# Side-chain changes in an antibody Fv directed at a bacterial transcriptional regulator

The target was a bacterial transcriptional regulator, possibly a single domain of the full protein.

Target sequence: MGKSLDRLKELAAGRMSSWHEEAEWYRQNSGWLKYSSKIAFHILCVLDEKDISQKELALRMGVSPQYVSKIVKGKENLSLETIWKIEQALDITLFSVNRNMQ

The binder was an antibody Fv comprising heavy (HC) and light (LC) variable domains, each numbered sequentially along its chain.

Starting design: VH: QVQLVQSGAEVRKPGASVKVSCKASGDTSDDVIVSWVRQAPGQGLEWMGGIIPVLGITNYAQAFQGRVTITANESTSTAYMELSSLRSEDTAIYYCARRLIGQRDSEYWGAGTLVTVSS VL: DIQMTQSPSTLSASIGDRVTITCRASEGIYKNLAWYQQKPGKAPKLLIYKASNLASGAPSRFSGSGSGTDFTLTISSLQPDDFATYYCQQDGIMLYTFGGGTKLEIK

Computed backbone of the complex, before any changes:
């Protein structure tokens, strides 16, 4: 029985539990996560169009490359201030208010 | 420097599927586009589809929509292309190409994987 | 999907010649156009990106021009190493249509 079997059971339980918790979090937060993903994709498109690296974006924003890496993973709850900094660094518009009367 | 190692040659019968891998080694910076391009004997280059692994976003050429699936495993820096319902016309060399987003001339190609479809 | 029409399909030329290859997109693609060189048995090699930028390691005798729908690759003075097949490619994010190719042969 030993340590090896007990450790395998602990890893499986922990992995399964963490996987279930992660899945539940994504389900509960899917509404705004899709916006984060769309913003991340748009940033990547702009970087590619303008031939700007993520390191260069970080330099322009005055942040670490790791911070830009987190932004483009599409899972960050971006503040309006952060969105504005990206818009200034890339000379683009990411955010606008849409008033639909439906 | 990045090196792309593709899986070995494959022989398949019509109607089967094939899955080709493309593993990147060396300095594997995060945010890339991985494309799959094939070339039938004596023919031109044909883009099949691509993936942005960090977001899991894929797009496929219309000719392959419904038959091709492109996936990636970021932890192993490996991309995969699976082509189903194989026909003899699918006999080709299948290349992967990996490039950095925002650095267009930072592009690397695999040596290609020969897939042969014959009865 | 955008169609890329490349001409000529085959071109014979002599060393020292100025060579021009053209590519037409079925709709406007701005400057999102790349040129590749391919030799038999080898993966394609990027020569030009964004219509006119010379890729690292590409010889300066290669140049690209155009925007919108009509694009040109020029080799100013053909060298022995330049006999290969050339492809244009619509080069946007996540859509990369190739032209049919131009085989450049020694005359």
């Amino acid at each position: 029985m030993g340590k090896s079997l007990d450790r395998l059971k602990e890893l499986a339980a922990g992995r399964m539990s963490s996987w279930h918790e992660e899945a539940e979090w994504y389900r509960q937060n899917s509404g705004w996560l899709k916006y984060s993903s769309k913003i991340a994709f748009h940033i990547l498109c702009v970087l590619d169009e303008k031939d700007i690296s993520q390191k260069e974006l970080a330099l322009r924003m005055g942040v670490s490359p790791q911070y830009v890496s987190k932004i483009v993973k599409g899972k960050e709850n971006l503040s309006l201030e952060t969105i504005w900094k990206i818009e200034q660094a890339l000379d683009i518009t990411l955010f606008s208010v849409n008033r639909n009367m439906q | 420097q990045v090196q792309l190692v593709q899986s070995g040659a494959e022989v398949r019968k019509p109607g089967a599927s094939v899955k080709v891998s493309c593993k990147a080694s060396g300095d594997t910076s995060d945010d890339v586009i991985v494309s799959w391009v094939r070339q039938a004997p004596g023919q031109g280059l044909e883009w099949m589809g691509g993936i942005i692994p960090v977001l899991g976003i894929t797009n496929y050429a219309q000719a392959f929509q419904g038959r091709v699936t492109i996936t990636a495993n970021e932890s192993t820096s490996t991309a995969y292309m699976e082509l189903s319902s194989l026909r003899s016309e699918d006999t080709a060399i299948y290349y992967c190409a990996r490039r950095l987003i925002g650095q267009r001339d930072s592009e690397y190609w695999g040596a290609g994987t020969l897939v042969t479809v014959s009865s | 999907d955008i169609q890329m029409t490349q001409s000529p399909s085959t071109l014979s030329a002599s060393i020292g010649d100025r060579v021009t290859i053209t590519c037409r997109a079925s709709e406007g693609i701005y400057k999102n156009l790349a040129w590749y060189q391919q030799k038999p048995g080898k993966a394609p090699k990027l020569l030009i990106y964004k219509a006119s930028n010379l890729a690292s390691g590409a010889p300066s005798r290669f140049s690209g021009s155009g925007s919108g729908t009509d694009f040109t690759l020029t080799i100013s003075s053909l060298q022995p190493d330049d006999f290969a097949t050339y492809y244009c490619q619509q080069d946007g994010i996540m859509l990369y249509t190739f032209g049919g190719g131009t085989k450049l042969e020694i005359k």

The site was largely helical, taking in target residues between Ser37 and Gln54 along with Val72, Lys73 and Gly74. Below, residues marked HC or LC belong to the binder, and all others to the target. All structures and binding outcomes were computational predictions, not laboratory measurements.

## The rim and the Phe41–Asp48 helix

The first candidate carried HC D30Y + HC D31Q + HC I57Y + LC K50H. HC Asp30 had no stable contact, HC Asp31 hydrogen-bonded to Gln54, HC Ile57 lay against Phe41, and LC Lys50 grazed Asp48 and Glu49. It underperformed the starting design in silico by a wide margin. No reliable binding pose emerged, and the loss could not be traced to any one change.

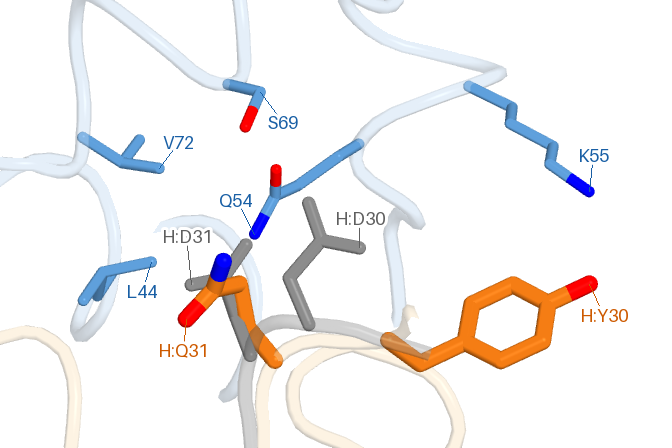
HC D31Q and HC D30Y are overlaid on the earlier pose near Gln54, Lys55 and Ser69, with old side chains gray, new ones orange and target residues blue. Here and below, any dashes link polar atoms that lie close in one sampled model; the discussion ignores those that don't recur across predictions.

HC Q103R + LC I93L replaced a glutamine resting on Ser53 and an isoleucine touching Cys45. This candidate outperformed the start in silico and became the working design. LC Leu93 reached Leu44 as well as Cys45, while HC Arg103 only brushed Asp48. HC Arg104 exchanged its backbone hydrogen bond to Asp51 for a salt bridge and hydrogen bond with Asp48, and LC Lys50 bonded to the Glu49 backbone. Either broader nonpolar packing or better charge pairing may have helped.

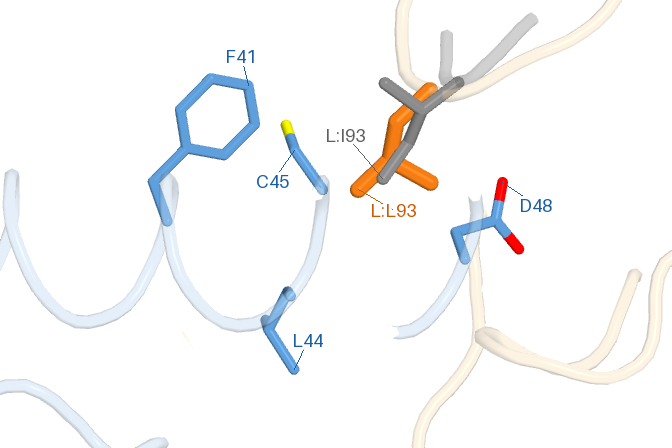
LC I93L is shown with Phe41, Leu44, Cys45 and Asp48.

In HC I57Y + LC Y30S, the outgoing isoleucine contacted Phe41, whereas the outgoing tyrosine had no lasting partner. The pair underperformed in silico. HC Tyr57 still met Phe41 and LC Ser30 made no steady contact, but HC Arg104 reverted from Asp48 to Asp51, suggesting an indirect cost.

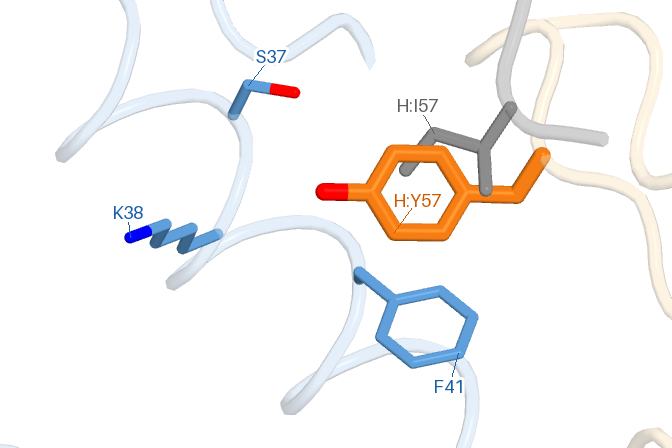
HC I57Y is shown with Ser37, Lys38 and Phe41.

HC G102H + HC R104H altered two partners of Asp48: the glycine bound it through the backbone, and the arginine formed a salt bridge. In silico, the candidate underperformed severely. The pose shifted, HC His102 found no stable partner, and HC His104 hydrogen-bonded to Asp48. HC Arg99 lost its salt bridge there, although LC Lys50 gained one. Added bulk at the glycine and the largely neutral histidine replacing arginine were both plausible causes.

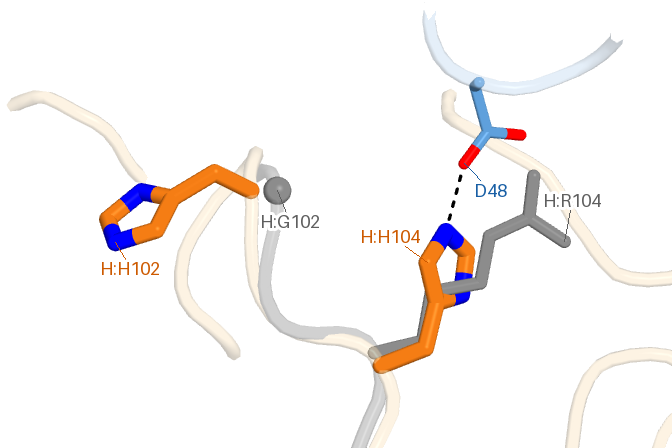
HC R104H and HC G102H are shown near Asp48, with the old binder overlaid on the new pose.

## Around Phe41 and the neighbouring acidic patch

The next candidate combined HC S29F + HC I57Y + LC Y30D + LC M94L. HC Ser29 and LC Tyr30 lacked persistent contacts, while HC Ile57 and LC Met94 both touched Phe41. It outperformed the working design in silico, and all four changes were carried forward. HC Tyr57 now covered Ser37 and Phe41 and hydrogen-bonded to the serine, and LC Leu94 retained Phe41. HC Phe29 made no steady contact, LC Asp30 sat near the like-charged Glu49, and HC Asp31 lost its hydrogen bond to Gln54. Wider coverage of the helix may have outweighed these drawbacks, though no change was isolated.

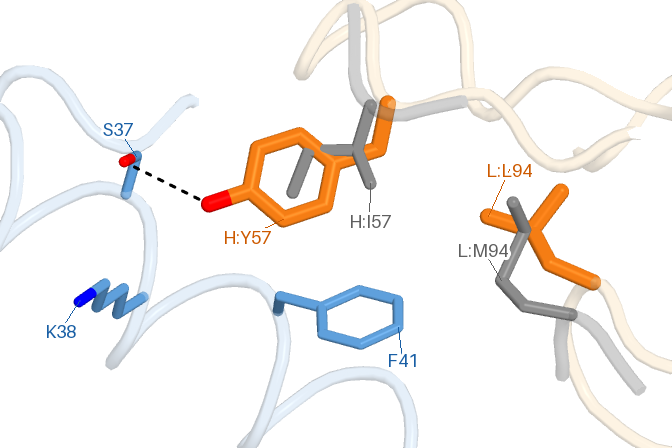
HC I57Y and LC M94L are shown with Ser37, Lys38 and Phe41.

LC L94F exchanged the leucine on Phe41 for an aromatic residue. On its own, this change underperformed heavily in silico. The new ring still contacted Phe41, but HC Arg104 lost its salt bridges to Asp48 and Glu49. The larger, stiffer side chain probably disturbed the fit of neighbouring loops against the acidic patch.

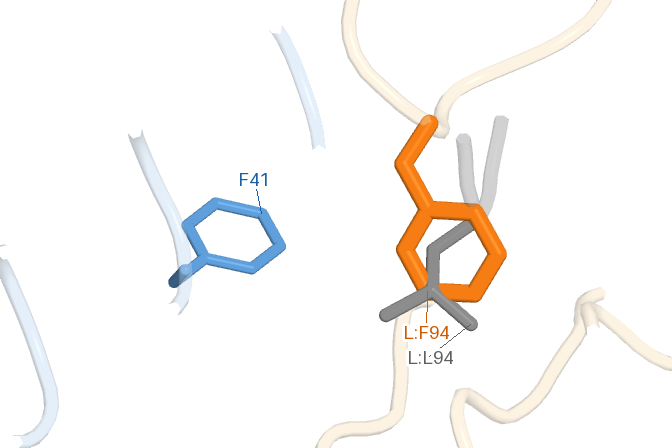
LC L94F is shown beside Phe41.

HC Y57I + HC R104H removed the tyrosine spanning Ser37 and Phe41 and the arginine bridging Asp48 and Glu49. The result underperformed in silico. HC Ile57 reached only Phe41, while HC His104 leaned on Asp48 and hydrogen-bonded to Asp51 without a salt bridge. The LC Asn32–Glu49 and LC Lys50–Asp51 links also disappeared. Reduced packing and weaker charge complementarity could each have contributed.

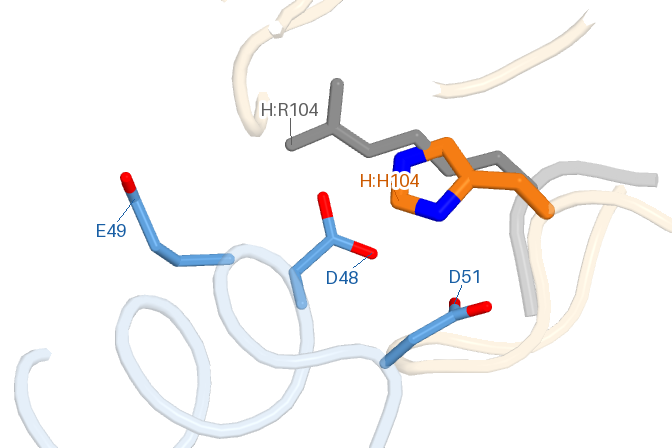
HC R104H is shown with Asp48, Glu49 and Asp51.

HC Y57F deleted just the hydroxyl that bonded to Ser37. The candidate was on a par with the working design in silico and was not adopted. HC Phe57 still lay against Ser37 and Phe41, implying that the hydrogen bond added little to the ring's packing.

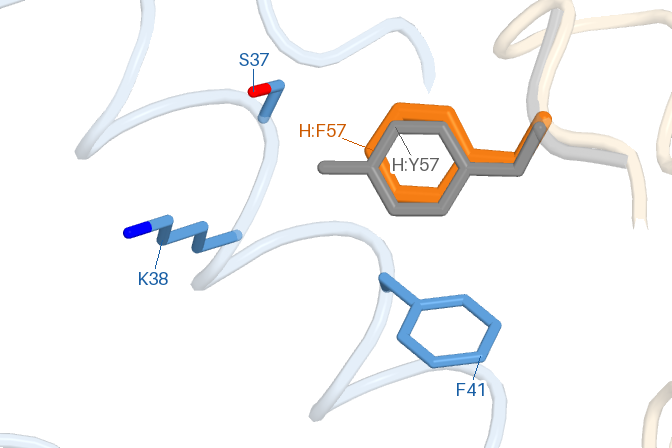
HC Y57F is shown with Ser37, Lys38 and Phe41.

LC L93I reverted a leucine that by then touched Phe41, Leu44, Cys45 and Asp48. Performance in silico was essentially unchanged, and leucine stayed. Isoleucine kept all but the Asp48 contact, so either isomer appeared to suit this nonpolar surface. This hinted that HC Q103R had contributed to the earlier gain, although the background now differed.

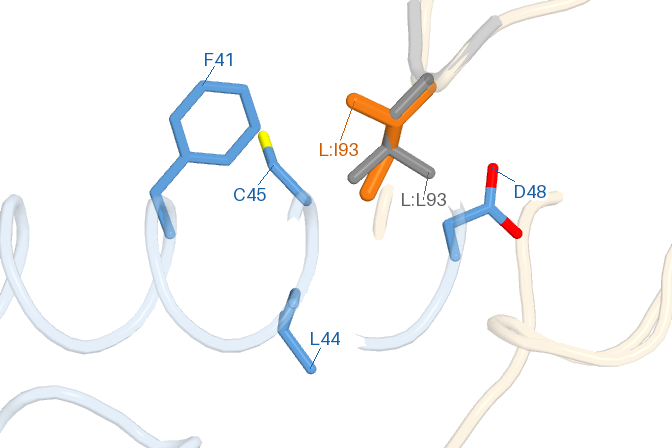
LC L93I is shown with Phe41, Leu44, Cys45 and Asp48.

## The Gln54 edge and the heavy-chain loops

HC D31E lengthened an aspartate that scarcely reached Gln54. It outperformed the working design in silico and was retained. The glutamate settled against Gln54, presumably because its extra methylene closed the gap while preserving the charge.

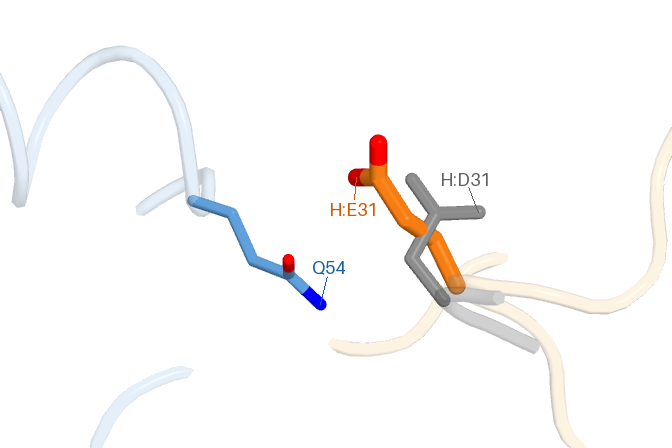
HC D31E is shown beside Gln54.

HC E31Y + HC G102N replaced that glutamate on Gln54 and the glycine whose backbone bound Asp48. This candidate underperformed markedly in silico. HC Tyr31 lay against Val72 and Lys73 instead, and HC Asn102 touched Leu47 and Asp48 without the backbone hydrogen bond. Glycine may have allowed a close approach or loop conformation that asparagine could not, but leaving Gln54 may also have been costly.

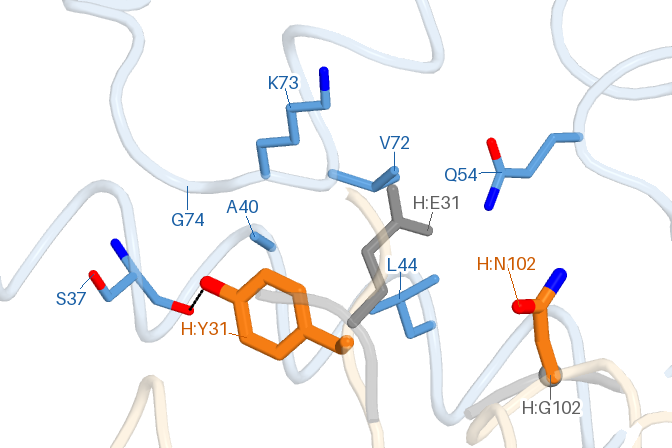
HC G102N and HC E31Y are shown near Leu44, Gln54, Val72 and Lys73, with the old binder overlaid on the new pose.

HC V32F + LC D30S changed a valine with no stable contact and the aspartate near Glu49. In silico it roughly matched the working design, which was kept. Neither new residue engaged the target. The like-charge pairing vanished and HC Phe29 reached Pro65 and Ser69, but LC Leu94 left Phe41 and HC Glu31 traded its packing on Gln54 for a backbone hydrogen bond. Gains and losses may have cancelled.

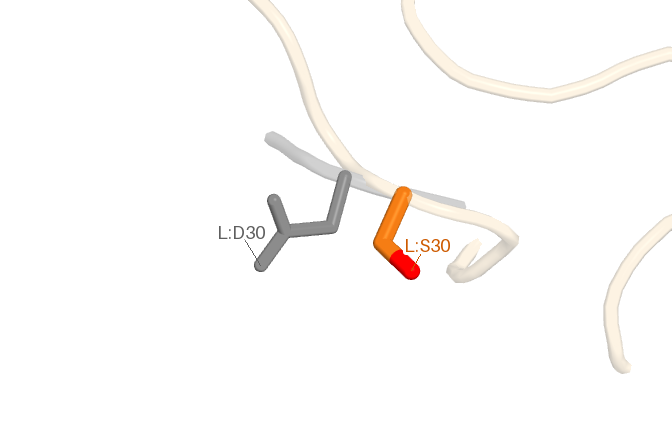
LC D30S is shown, with no target residue close enough to be drawn.

HC L55T + HC I101G shrank two hydrophobic residues: the leucine covered Ala40, Phe41, Leu44 and Lys73, and the isoleucine met Leu44 and Asp48. Underperformance in silico was pronounced. The complex could not be modelled with confidence, probably because the pair stripped away much of the nonpolar packing around Leu44.

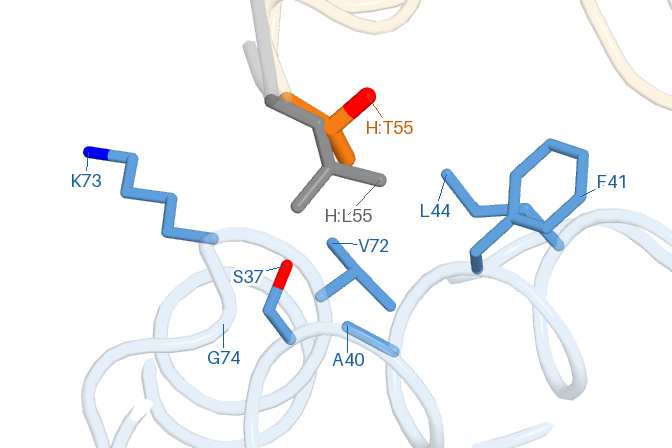
HC L55T is overlaid on the earlier pose near Ala40, Phe41, Leu44 and Lys73.

HC Y57H + HC G102N altered the ring on Ser37 and Phe41 together with the glycine at Asp48. The candidate greatly underperformed in silico. HC His57 kept only Phe41, and HC Asn102 lay against Gln54. HC Ile101 lost Asp48 and HC Arg104 lost its Glu49 salt bridge, and new polar contacts from HC Asp30 and HC Glu31 apparently did not compensate. Every replacement of HC Gly102 thus accompanied a large loss, although none was tested alone.

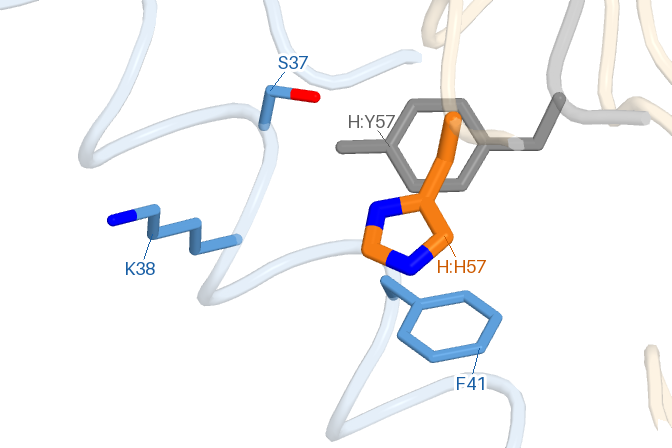
HC Y57H is shown with Ser37, Lys38 and Phe41.

HC T58A trimmed a threonine with no steady target contact. It performed comparably in silico and was not carried forward. The alanine likewise had no partner, and adjacent HC Tyr57 lost its hydrogen bond to Ser37, again suggesting that this bond was dispensable.

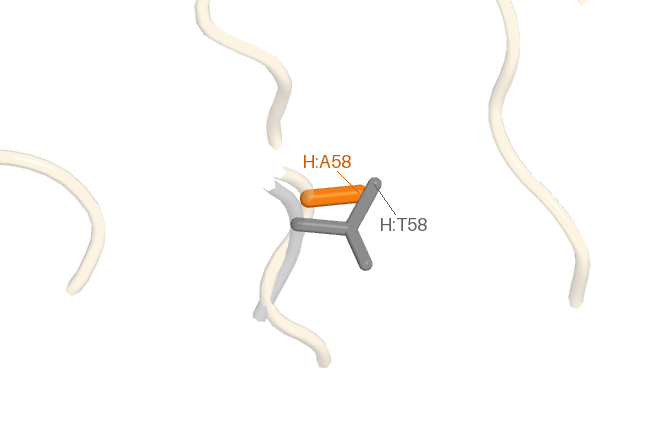
HC T58A is shown, with no target residue near enough to appear.

## The interface as a whole

The best design carried HC S29F + HC D31E + HC I57Y + HC Q103R + LC Y30D + LC I93L + LC M94L. It far outperformed the start in silico, with moderate confidence in the predicted interface.

Final design: VH: QVQLVQSGAEVRKPGASVKVSCKASGDTFDEVIVSWVRQAPGQGLEWMGGIIPVLGYTNYAQAFQGRVTITANESTSTAYMELSSLRSEDTAIYYCARRLIGRRDSEYWGAGTLVTVSS VL: DIQMTQSPSTLSASIGDRVTITCRASEGIDKNLAWYQQKPGKAPKLLIYKASNLASGAPSRFSGSGSGTDFTLTISSLQPDDFATYYCQQDGLLLYTFGGGTKLEIK

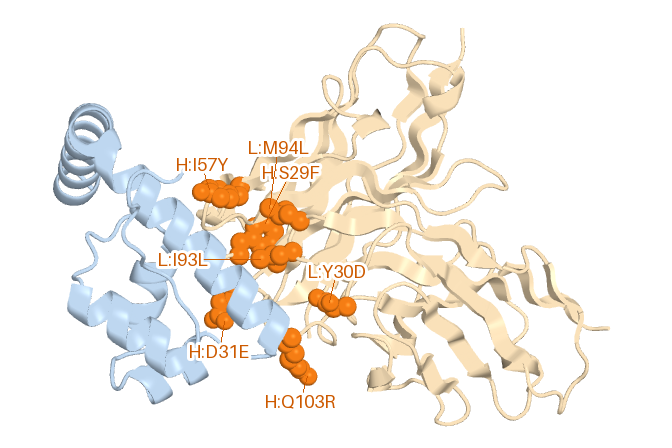
The final complex is shown with the target pale blue, the binder pale orange and side chains that differ from the start as orange spheres.

The predictions favored nonpolar coverage of Phe41, Leu44 and Cys45, supplied by HC Ile52, HC Leu55, HC Ile101, LC Leu94 and either leucine or isoleucine at LC 93. Tyrosine and phenylalanine served equally at HC 57, reaching Ser37 as well. The acidic Asp48, Glu49 and Asp51 were matched by HC Arg99, HC Arg104 and LC Lys50, with the HC Gly102 backbone bonded to Asp48. At Gln54, glutamate was preferred to aspartate at HC 31.

The clearest change to avoid was phenylalanine at LC 94. On evidence from combined changes only, the predictions also disfavored a side chain at HC 102, histidine at HC 104, and shrinking HC Leu55 and HC Ile101 together.